User: The target is an outer membrane protein from Granulibacter bethesdensis.

Target sequence: MQTMTRVDRNGFDRTGRFRSFGQRMAGILSVAGLLLLTACFHHPAQNYFIFFAPDASQPKADSLPILKVAVTYAKDHPDQNIIVVGYTDPVGSAKDNHDLSEERADTIRKDLIKAGIPQARITARGHGQTQPEWNNQESRRVEIRFEHP

Starting minibinder sequence: PAKLRLLIIDVEEVKDVLKELGLPLLAVAEKVVLVLREEPGSPNIFVFFYTKDGKDFAGQTITEEQYEAIKNKAKNIEVIEKDEN

Predicted starting complex, target first:
């Protein structure tokens, strides 16, 4: 299969015309190209990181200013839903790590609600332990991810 | 395997750019660490903020435009590249 979807840096030429591969294939490949572009550029509108000490379900005090920033962002973007994901380092059992990551996420969810963010905007979950490229300190975190509207 | 590139930057060099970009933790951070993670189609760029004693305390994603603005302002950049294999 030689077909590749490519969008230049601007996404459009100077005439405003959307560049796609081949006029004769545009209709057939536009849905496939859109799905590939969505997959390639699927990331949150914003993401904030809050860190935790080992075994703690309460955030480190030094992380609290970023929580305040996230609250301000949430209020400035009321049309963006919020995904709160907890993580642990790999130490301990997978079950305990999942339970701790759930607790961490729930703690931050409750903090957001207390700060006035509607509960309906917030989904919280634990992921358990993170991938190896994160060191243990950075693995002990909650991510506050804002979705595009 | 994912490839990590860390750019370690003294916050004093980029303070004005961080402020202009609305990155709000300037006042307490001593270092700015930019982590570029190579993934097909969705590169994640993170900035981590470190305290004076070298502990990280917060982080957030930034756009490619924000990354370039910070990098272009910095004069002294320590680069660390780490392969996972």
């Amino acid at each position: 299969m030689q077909t590749m979807t490519r969008v230049d840096r601007n996404g459009f030429d100077r005439t405003g015309r959307f560049r796609s591969f081949g006029q004769r294939m545009a209709g057939i490949l536009s849905v496939a190209g859109l799905l590939l572009l969505t997959a390639c550029f699927h990331h949150p509108a914003q993401n904030y990181f809050i860190f935790f000490a080992p075994d703690a379900s309460q955030p480190k005090a030094d992380s609290l200013p970023i929580l305040k920033v996230a609250v301000t962002y949430a209020k400035d973007h009321p049309d963006q839903n919020i995904i709160v994901v907890g993580y642990t380092d790999p130490v301990g059992s997978a079950k305990d790590n999942h339970d701790l990551s759930e607790e961490r996420a729930d703690t931050i969810r409750k903090d957001l609600i207390k700060a006035g963010i509607p509960q309906a905007r917030i989904t919280a979950r634990g992921h358990g332990q993170t991938q190896p490229e994160w060191n243990n300190q950075e693995s002990r975190r909650v991510e506050i991810r804002f979705e595009h509207p | 395997p994912a490839k990590l590139r860390l750019l370690i930057i003294d916050v004093e060099e980029v303070k004005d750019v961080l402020k202009e970009l609305g990155l709000p933790l300037l006042a307490v951070a001593e270092k700015v660490v930019l982590v570029l993670r190579e993934e097909p189609g969705s590169p994640n760029i993170f900035v981590f903020f470190y305290t004076k004693d070298g502990k990280d305390f917060a982080g957030q994603t930034i756009t490619e435009e924000q990354y370039e603005a910070i990098k272009n302002k910095a004069k002294n950049i320590e680069v660390i590249e780490k392969d996972e294999n």

Reply: All structures and binding outcomes here are computed predictions about the interface, and none has been checked by experiment.

User: What does V47R do to the starting binder?

Reply: V47, on the binder's third strand, has no consistent contact with the target. With arginine there, predicted binding is much stronger, and this candidate becomes the reference, the design that edits are made on and compared with. R47 lies against target F49 and W134 and forms a salt bridge with target E133. The binder also repositions: its own F49 now meets target F49, F51 and W134, while its F46 leaves target F49 and its D56 loses a hydrogen bond to target Q137. Arginine probably suits this spot because its long stem can cover aromatic rings while its charged tip reaches an acid.

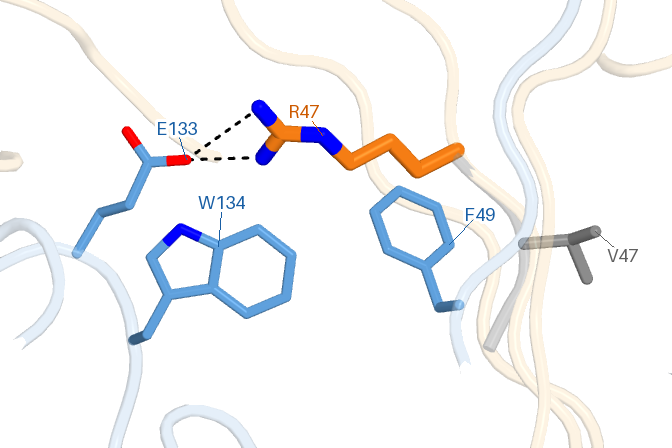
V47R near target F49, E133 and W134, with the old binder laid onto the new pose; the old side chain is gray, the new one orange and target residues blue. Only one of the repeated predictions is pictured each time, with dashes for its possible hydrogen bonds; the text follows the consensus of the predictions, so the two can differ.

User: On the binder's fourth strand, Q60 rests against target Y48. How does Q60T fare?

Reply: Predicted binding is greatly reduced, and the candidate has no reliable placement on the target. Threonine is shorter and branches near the backbone, so it may fail to reach the tyrosine ring.

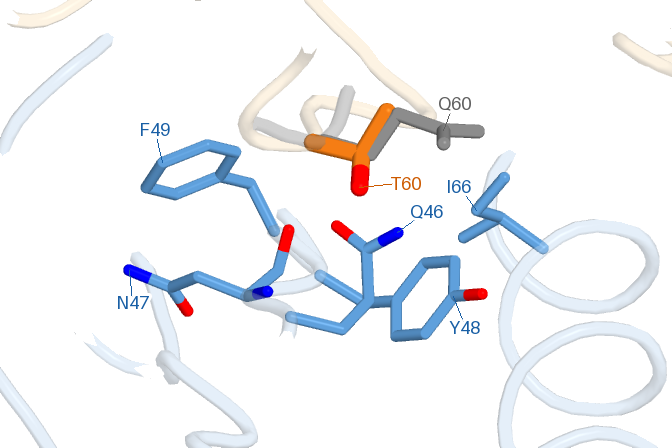
Q60T laid onto the reference pose, with target Q46, N47, Y48, F49 and I66.

User: What about K52F, where the binder's lysine forms a salt bridge with target D62?

Reply: This gives far weaker predicted binding, with no trustworthy bound arrangement. Phenylalanine removes the positive charge from this third-strand position and offers the aspartate only a nonpolar ring, which is a plausible cause.

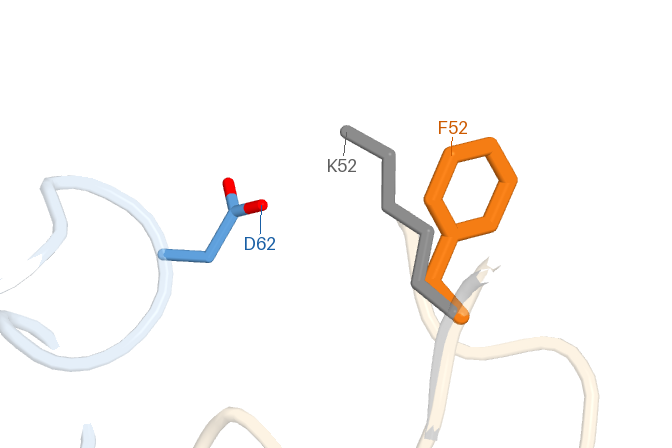
K52F overlaid on the reference pose beside target D62.

User: Binder A58, in the fourth strand, touches target I66. What happens with A58M?

Reply: Predicted binding drops sharply, and where the binder sits becomes uncertain. Methionine is chemically compatible with isoleucine, so size is the likelier problem: a longer side chain could hold the strand away from the target.

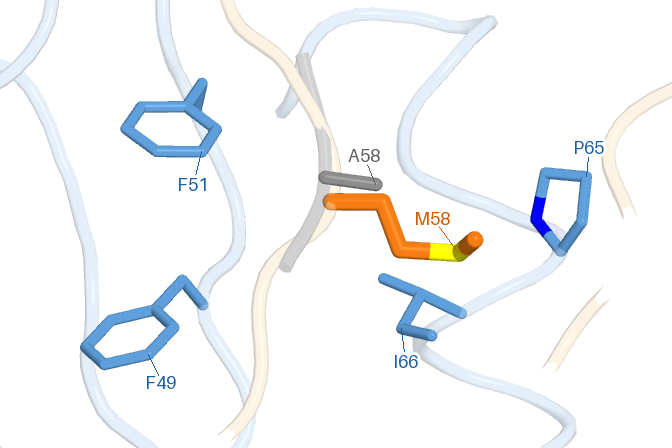
A58M placed on the reference pose among target F49, F51, P65 and I66.

User: And D56P, on the same strand?

Reply: Binder D56 contacts target F51 and E138 and has a backbone hydrogen bond with target Q137, with its negative charge close to that of E138. Proline improves predicted binding greatly, so the reference now carries V47R+D56P. P56 nestles against target F51, W134, N135 and Q137. The gain probably comes from removing charge repulsion and presenting a compact nonpolar ring to the aromatic patch. Proline may also steady the local backbone.

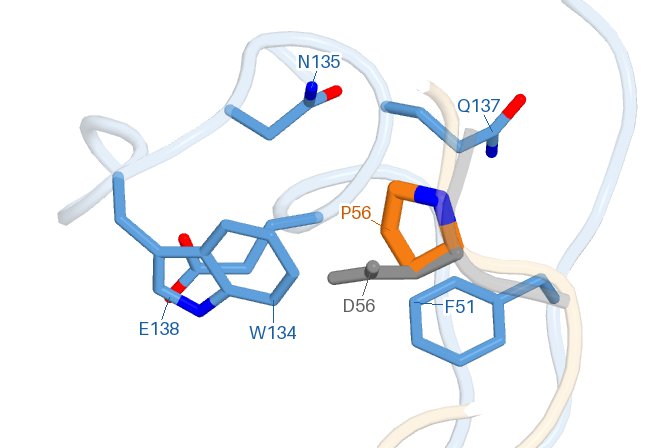
D56P with target F51, W134, N135, Q137 and E138.

User: Binder G59 makes a backbone-to-backbone hydrogen bond with target F49. What does G59F do?

Reply: It leaves predicted binding much weaker, and no dependable pose emerges. This part of the fourth strand pairs with a target strand, which requires the backbones to come close. Glycine has no side chain to accommodate, whereas a phenyl ring may obstruct that approach.

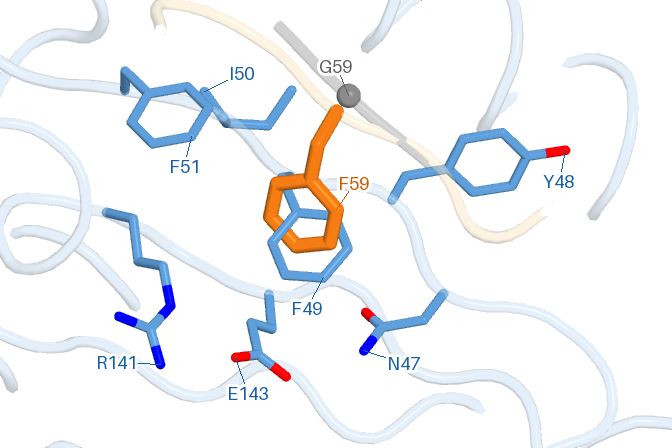
G59F laid onto the reference pose, with target N47, Y48, F49, I50, F51, R141 and E143.

User: The binder's own F49, on its third strand, sits against target F49, F51 and W134. How does F49Y compare?

Reply: Predicted binding is reduced by a wide margin. The binder moves, with Y49 touching and hydrogen bonding to target E138 in place of the aromatic patch, and binder P56 gaining a backbone hydrogen bond with target K60. In this sequence context, the added hydroxyl may favor a polar partner at the expense of ring packing.

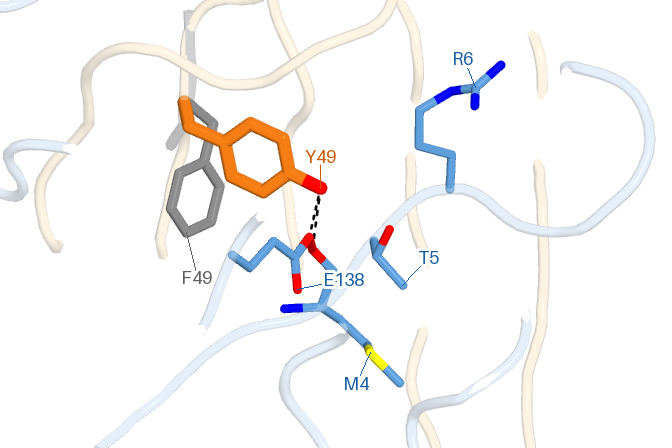
F49Y with target M4, T5, R6 and E138, the old binder laid onto the new pose.

User: What about V33L? That valine, on the binder's second strand, contacts target W134.

Reply: The candidate has much weaker predicted binding. L33 only grazes target E138, and its contact with W134 is gone. Both side chains are hydrophobic, so shape probably matters: valine is compact and well suited to strands, and leucine's extra reach may not fit beside the tryptophan.

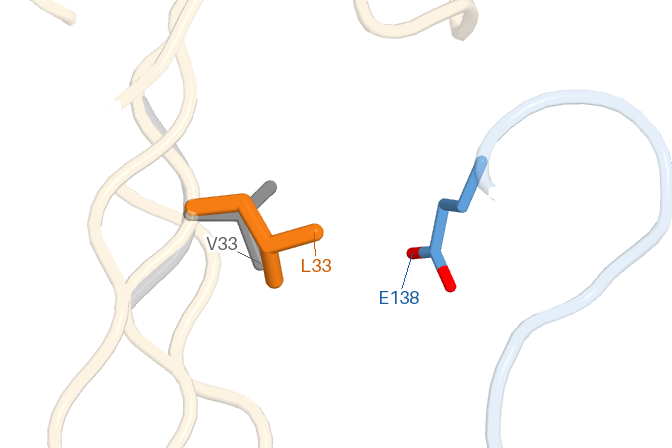
V33L near target E138, with the old binder superposed on the new pose.

User: What comes of V28A+F49D?

Reply: In the reference, binder V28 touches target D62 from a loop, and binder F49 meets target F49, F51 and W134. Together the edits reduce predicted binding severely, leaving no credible docking arrangement. Putting a charged aspartate against aromatic rings is likely costly, but alanine also shortens the loop side chain, and the two effects cannot be separated.

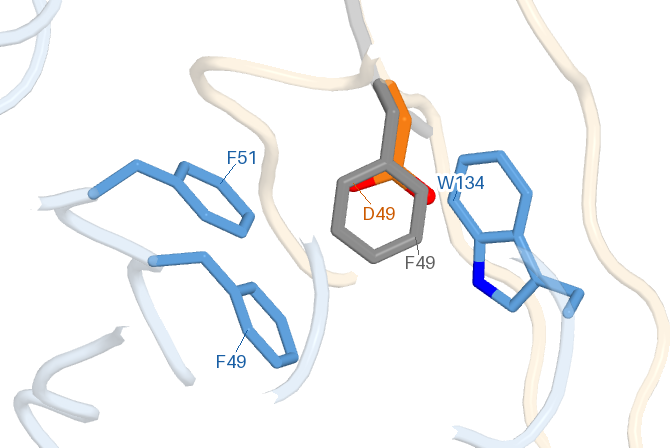
F49D overlaid on the reference pose, with target F49, F51 and W134.

User: How about F48I+E84V?

Reply: Binder F48, on the third strand, has no persistent target contact in the reference. Binder E84, on the fifth, lies against target E133, bringing like charges together. Predicted binding is improved, and both edits join V47R+D56P in the reference. I48 also lacks a regular partner, V84 keeps the contact with E133, and binder L4 gains one with target W134. Relief of repulsion is an appealing explanation, though I48 could help indirectly through the fold, and neither edit is tested alone.

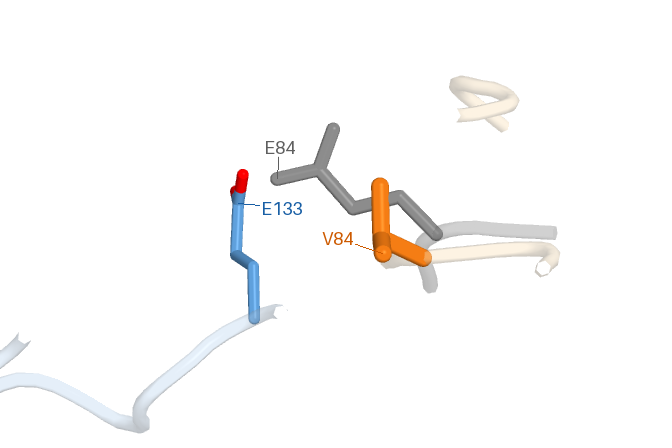
E84V beside target E133.

User: Binder L4, on the first strand, touches target E133 and W134, while binder A58 touches target I66. What does L4Y+A58F give?

Reply: Far weaker predicted binding. Y4 contacts and hydrogen bonds to E133 but no longer meets W134. F58 reaches target Y48, I66 and V69, and binder F57 also picks up I66. The pose changes, however, and binder L6, V33 and V35 all lose W134. The new contacts apparently fail to repay the loss around the tryptophan, although either edit could be responsible.

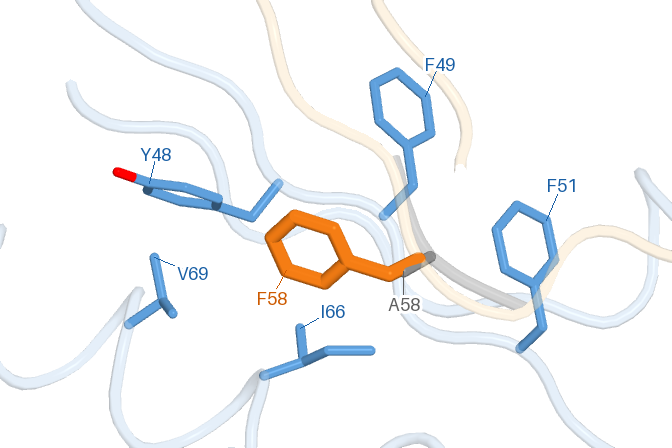
A58F among target Y48, F49, F51, I66 and V69.

User: L6, also on the binder's first strand, leans on target W134. What is the result of L6Y?

Reply: Predicted binding is reduced. Y6 still touches W134, but binder L4, V35 and F49 no longer do. The larger ring seems to keep its own contact while crowding its neighbors off the tryptophan.

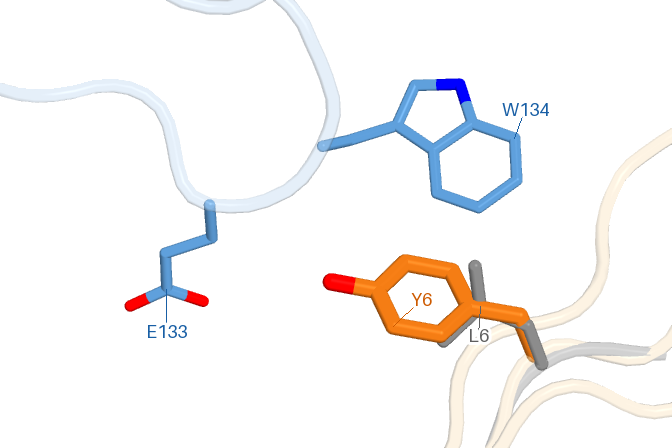
L6Y with target E133 and W134, the old binder laid onto the new pose.

User: And R37H+F57Q?

Reply: Binder R37, on the second strand, forms a salt bridge with target E133. Binder F57, on the fourth, contacts target D62 and has a backbone hydrogen bond with target S63. For this pair, predicted binding is much weaker. H37 has no lasting target contact, while Q57 retains the interactions F57 made. The binder settles differently, bringing its P24 to target I66 and its P56 to target E138, and taking its L4, L6 and V33 off target W134. The shorter, mostly neutral histidine may release an anchor at E133, but a contribution from F57Q cannot be excluded.

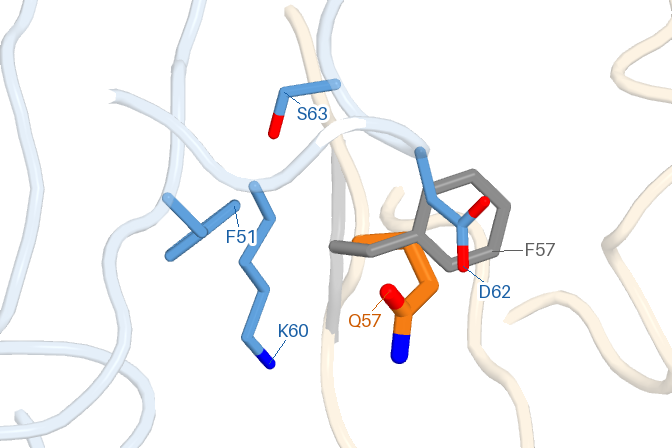
F57Q with target F51, K60, D62 and S63, the old binder superposed on the new pose.

User: What does F49Y do now that the reference includes F48I+E84V? Binder F49 still sits against target F49, F51 and W134.

Reply: Here predicted binding is essentially unchanged, and the reference keeps phenylalanine. Y49 holds the same aromatic contacts and adds a hydrogen bond to target E138. Elsewhere, binder L4 loses target W134, binder K55 loses target Q137, and binder T61 loses a backbone hydrogen bond with target Q46. Tyrosine appears tolerable when its ring stays on the aromatic patch. The contacts do not explain why it stays in this context and leaves in the earlier one.

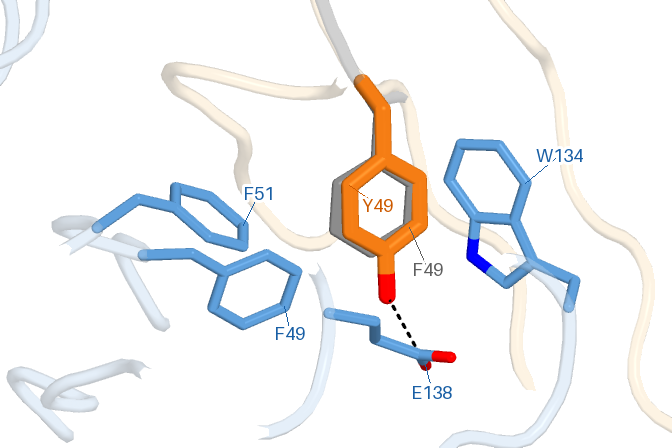
F49Y with target F49, F51, W134 and E138, the old binder laid onto the new pose.

User: Returning to binder G59 and its backbone pairing with target F49, how does G59Y fare?

Reply: Predicted binding falls steeply, and the binder cannot be placed with confidence. As with phenylalanine, the ring probably keeps the strands apart, which a hydroxyl would do little to remedy.

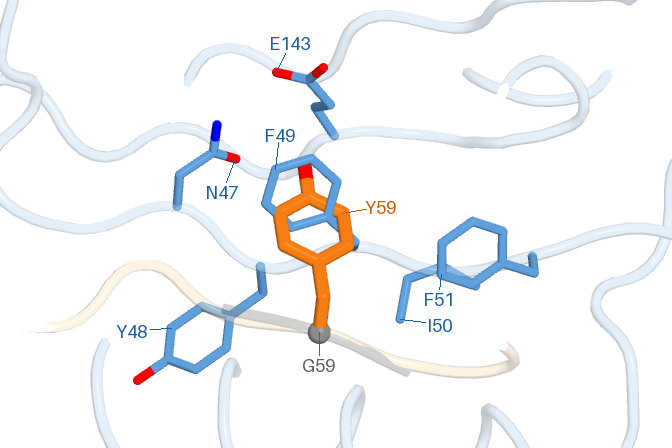
G59Y placed on the reference pose, with target N47, Y48, F49, I50, F51 and E143.

User: What about G59L at that same backbone contact?

Reply: Leucine also makes predicted binding far weaker, again without a settled pose. Aliphatic and aromatic replacements behave alike, which suggests that bulk itself is the difficulty.

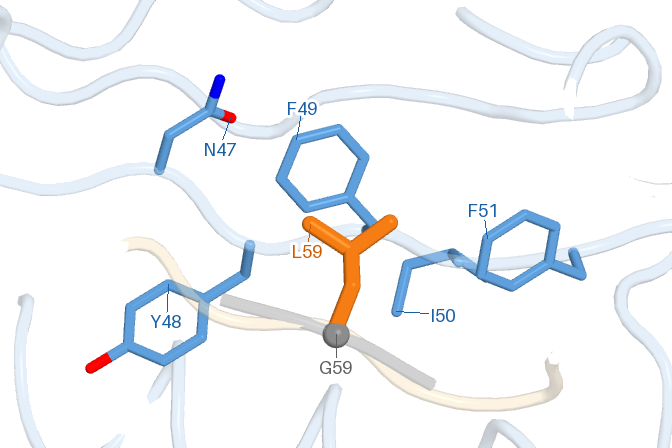
G59L overlaid on the reference pose, with target N47, Y48, F49, I50 and F51.

User: And A58L, at the binder alanine that touches target I66?

Reply: Predicted binding is greatly reduced. L58 contacts target S63, P65 and I66 in an altered pose. Binder L26 gains target P65, and at target E133, binder R37 adds packing and binder R47 forms a salt bridge that the current reference lacks. Meanwhile, binder L4 loses target E133 and W134, and binder L6 loses W134. A larger residue at 58 probably levers the binder out of position, which also fits the methionine and phenylalanine candidates.

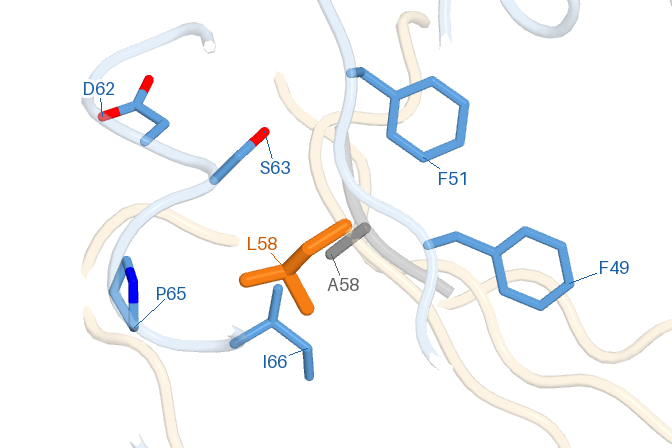
A58L among target F49, F51, D62, S63, P65 and I66.

User: Which design is best overall?

Reply: The candidate carrying V47R+F48I+D56P+E84V. Its predicted binding is much stronger than that of the starting binder, and its interface is modelled with confidence.

Final sequence: PAKLRLLIIDVEEVKDVLKELGLPLLAVAEKVVLVLREEPGSPNIFRIFYTKDGKPFAGQTITEEQYEAIKNKAKNIEVIEKDVN

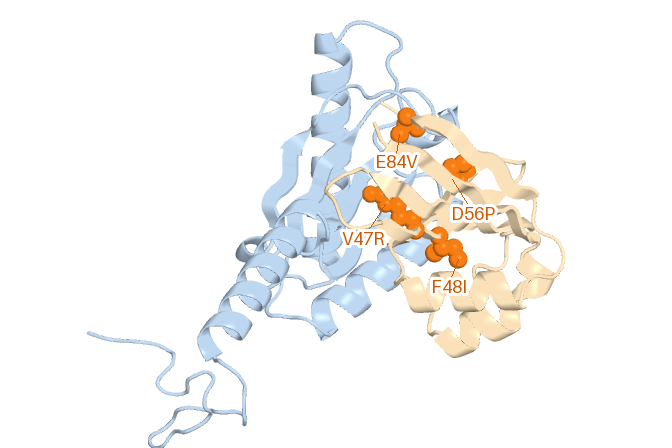
The whole final complex, with the target pale blue, the binder pale orange and side chains that differ from the start as orange spheres.

User: What does this target want from a binder?

Reply: The predictions favor close nonpolar cover over target F49, F51 and W134. Binder F49 and P56 supply it centrally, R47 lies against target F49, and binder L4, L6, V33 and V35 gather around W134. Arginine is preferred to valine at 47, although its salt bridge does not persist in the final design. Larger residues at 6 and 33 fare worse, and tyrosine at 49 at best matches phenylalanine.

Along the fourth strand, they favor backbone pairing from binder G59 and T61 to target F49 and N47, with glycine at 59, a small alanine at 58 against target I66, and glutamine's reach at 60 toward target Y48.

Near the target's acids, they favor positive or neutral side chains: binder R37 and V84 by target E133, though their support comes from paired edits, and lysine over phenylalanine at binder position 52. The changes to avoid are acids facing target E133 or E138, bulk at binder positions 58 and 59, and edits that add local contacts while drawing the binder away from target W134.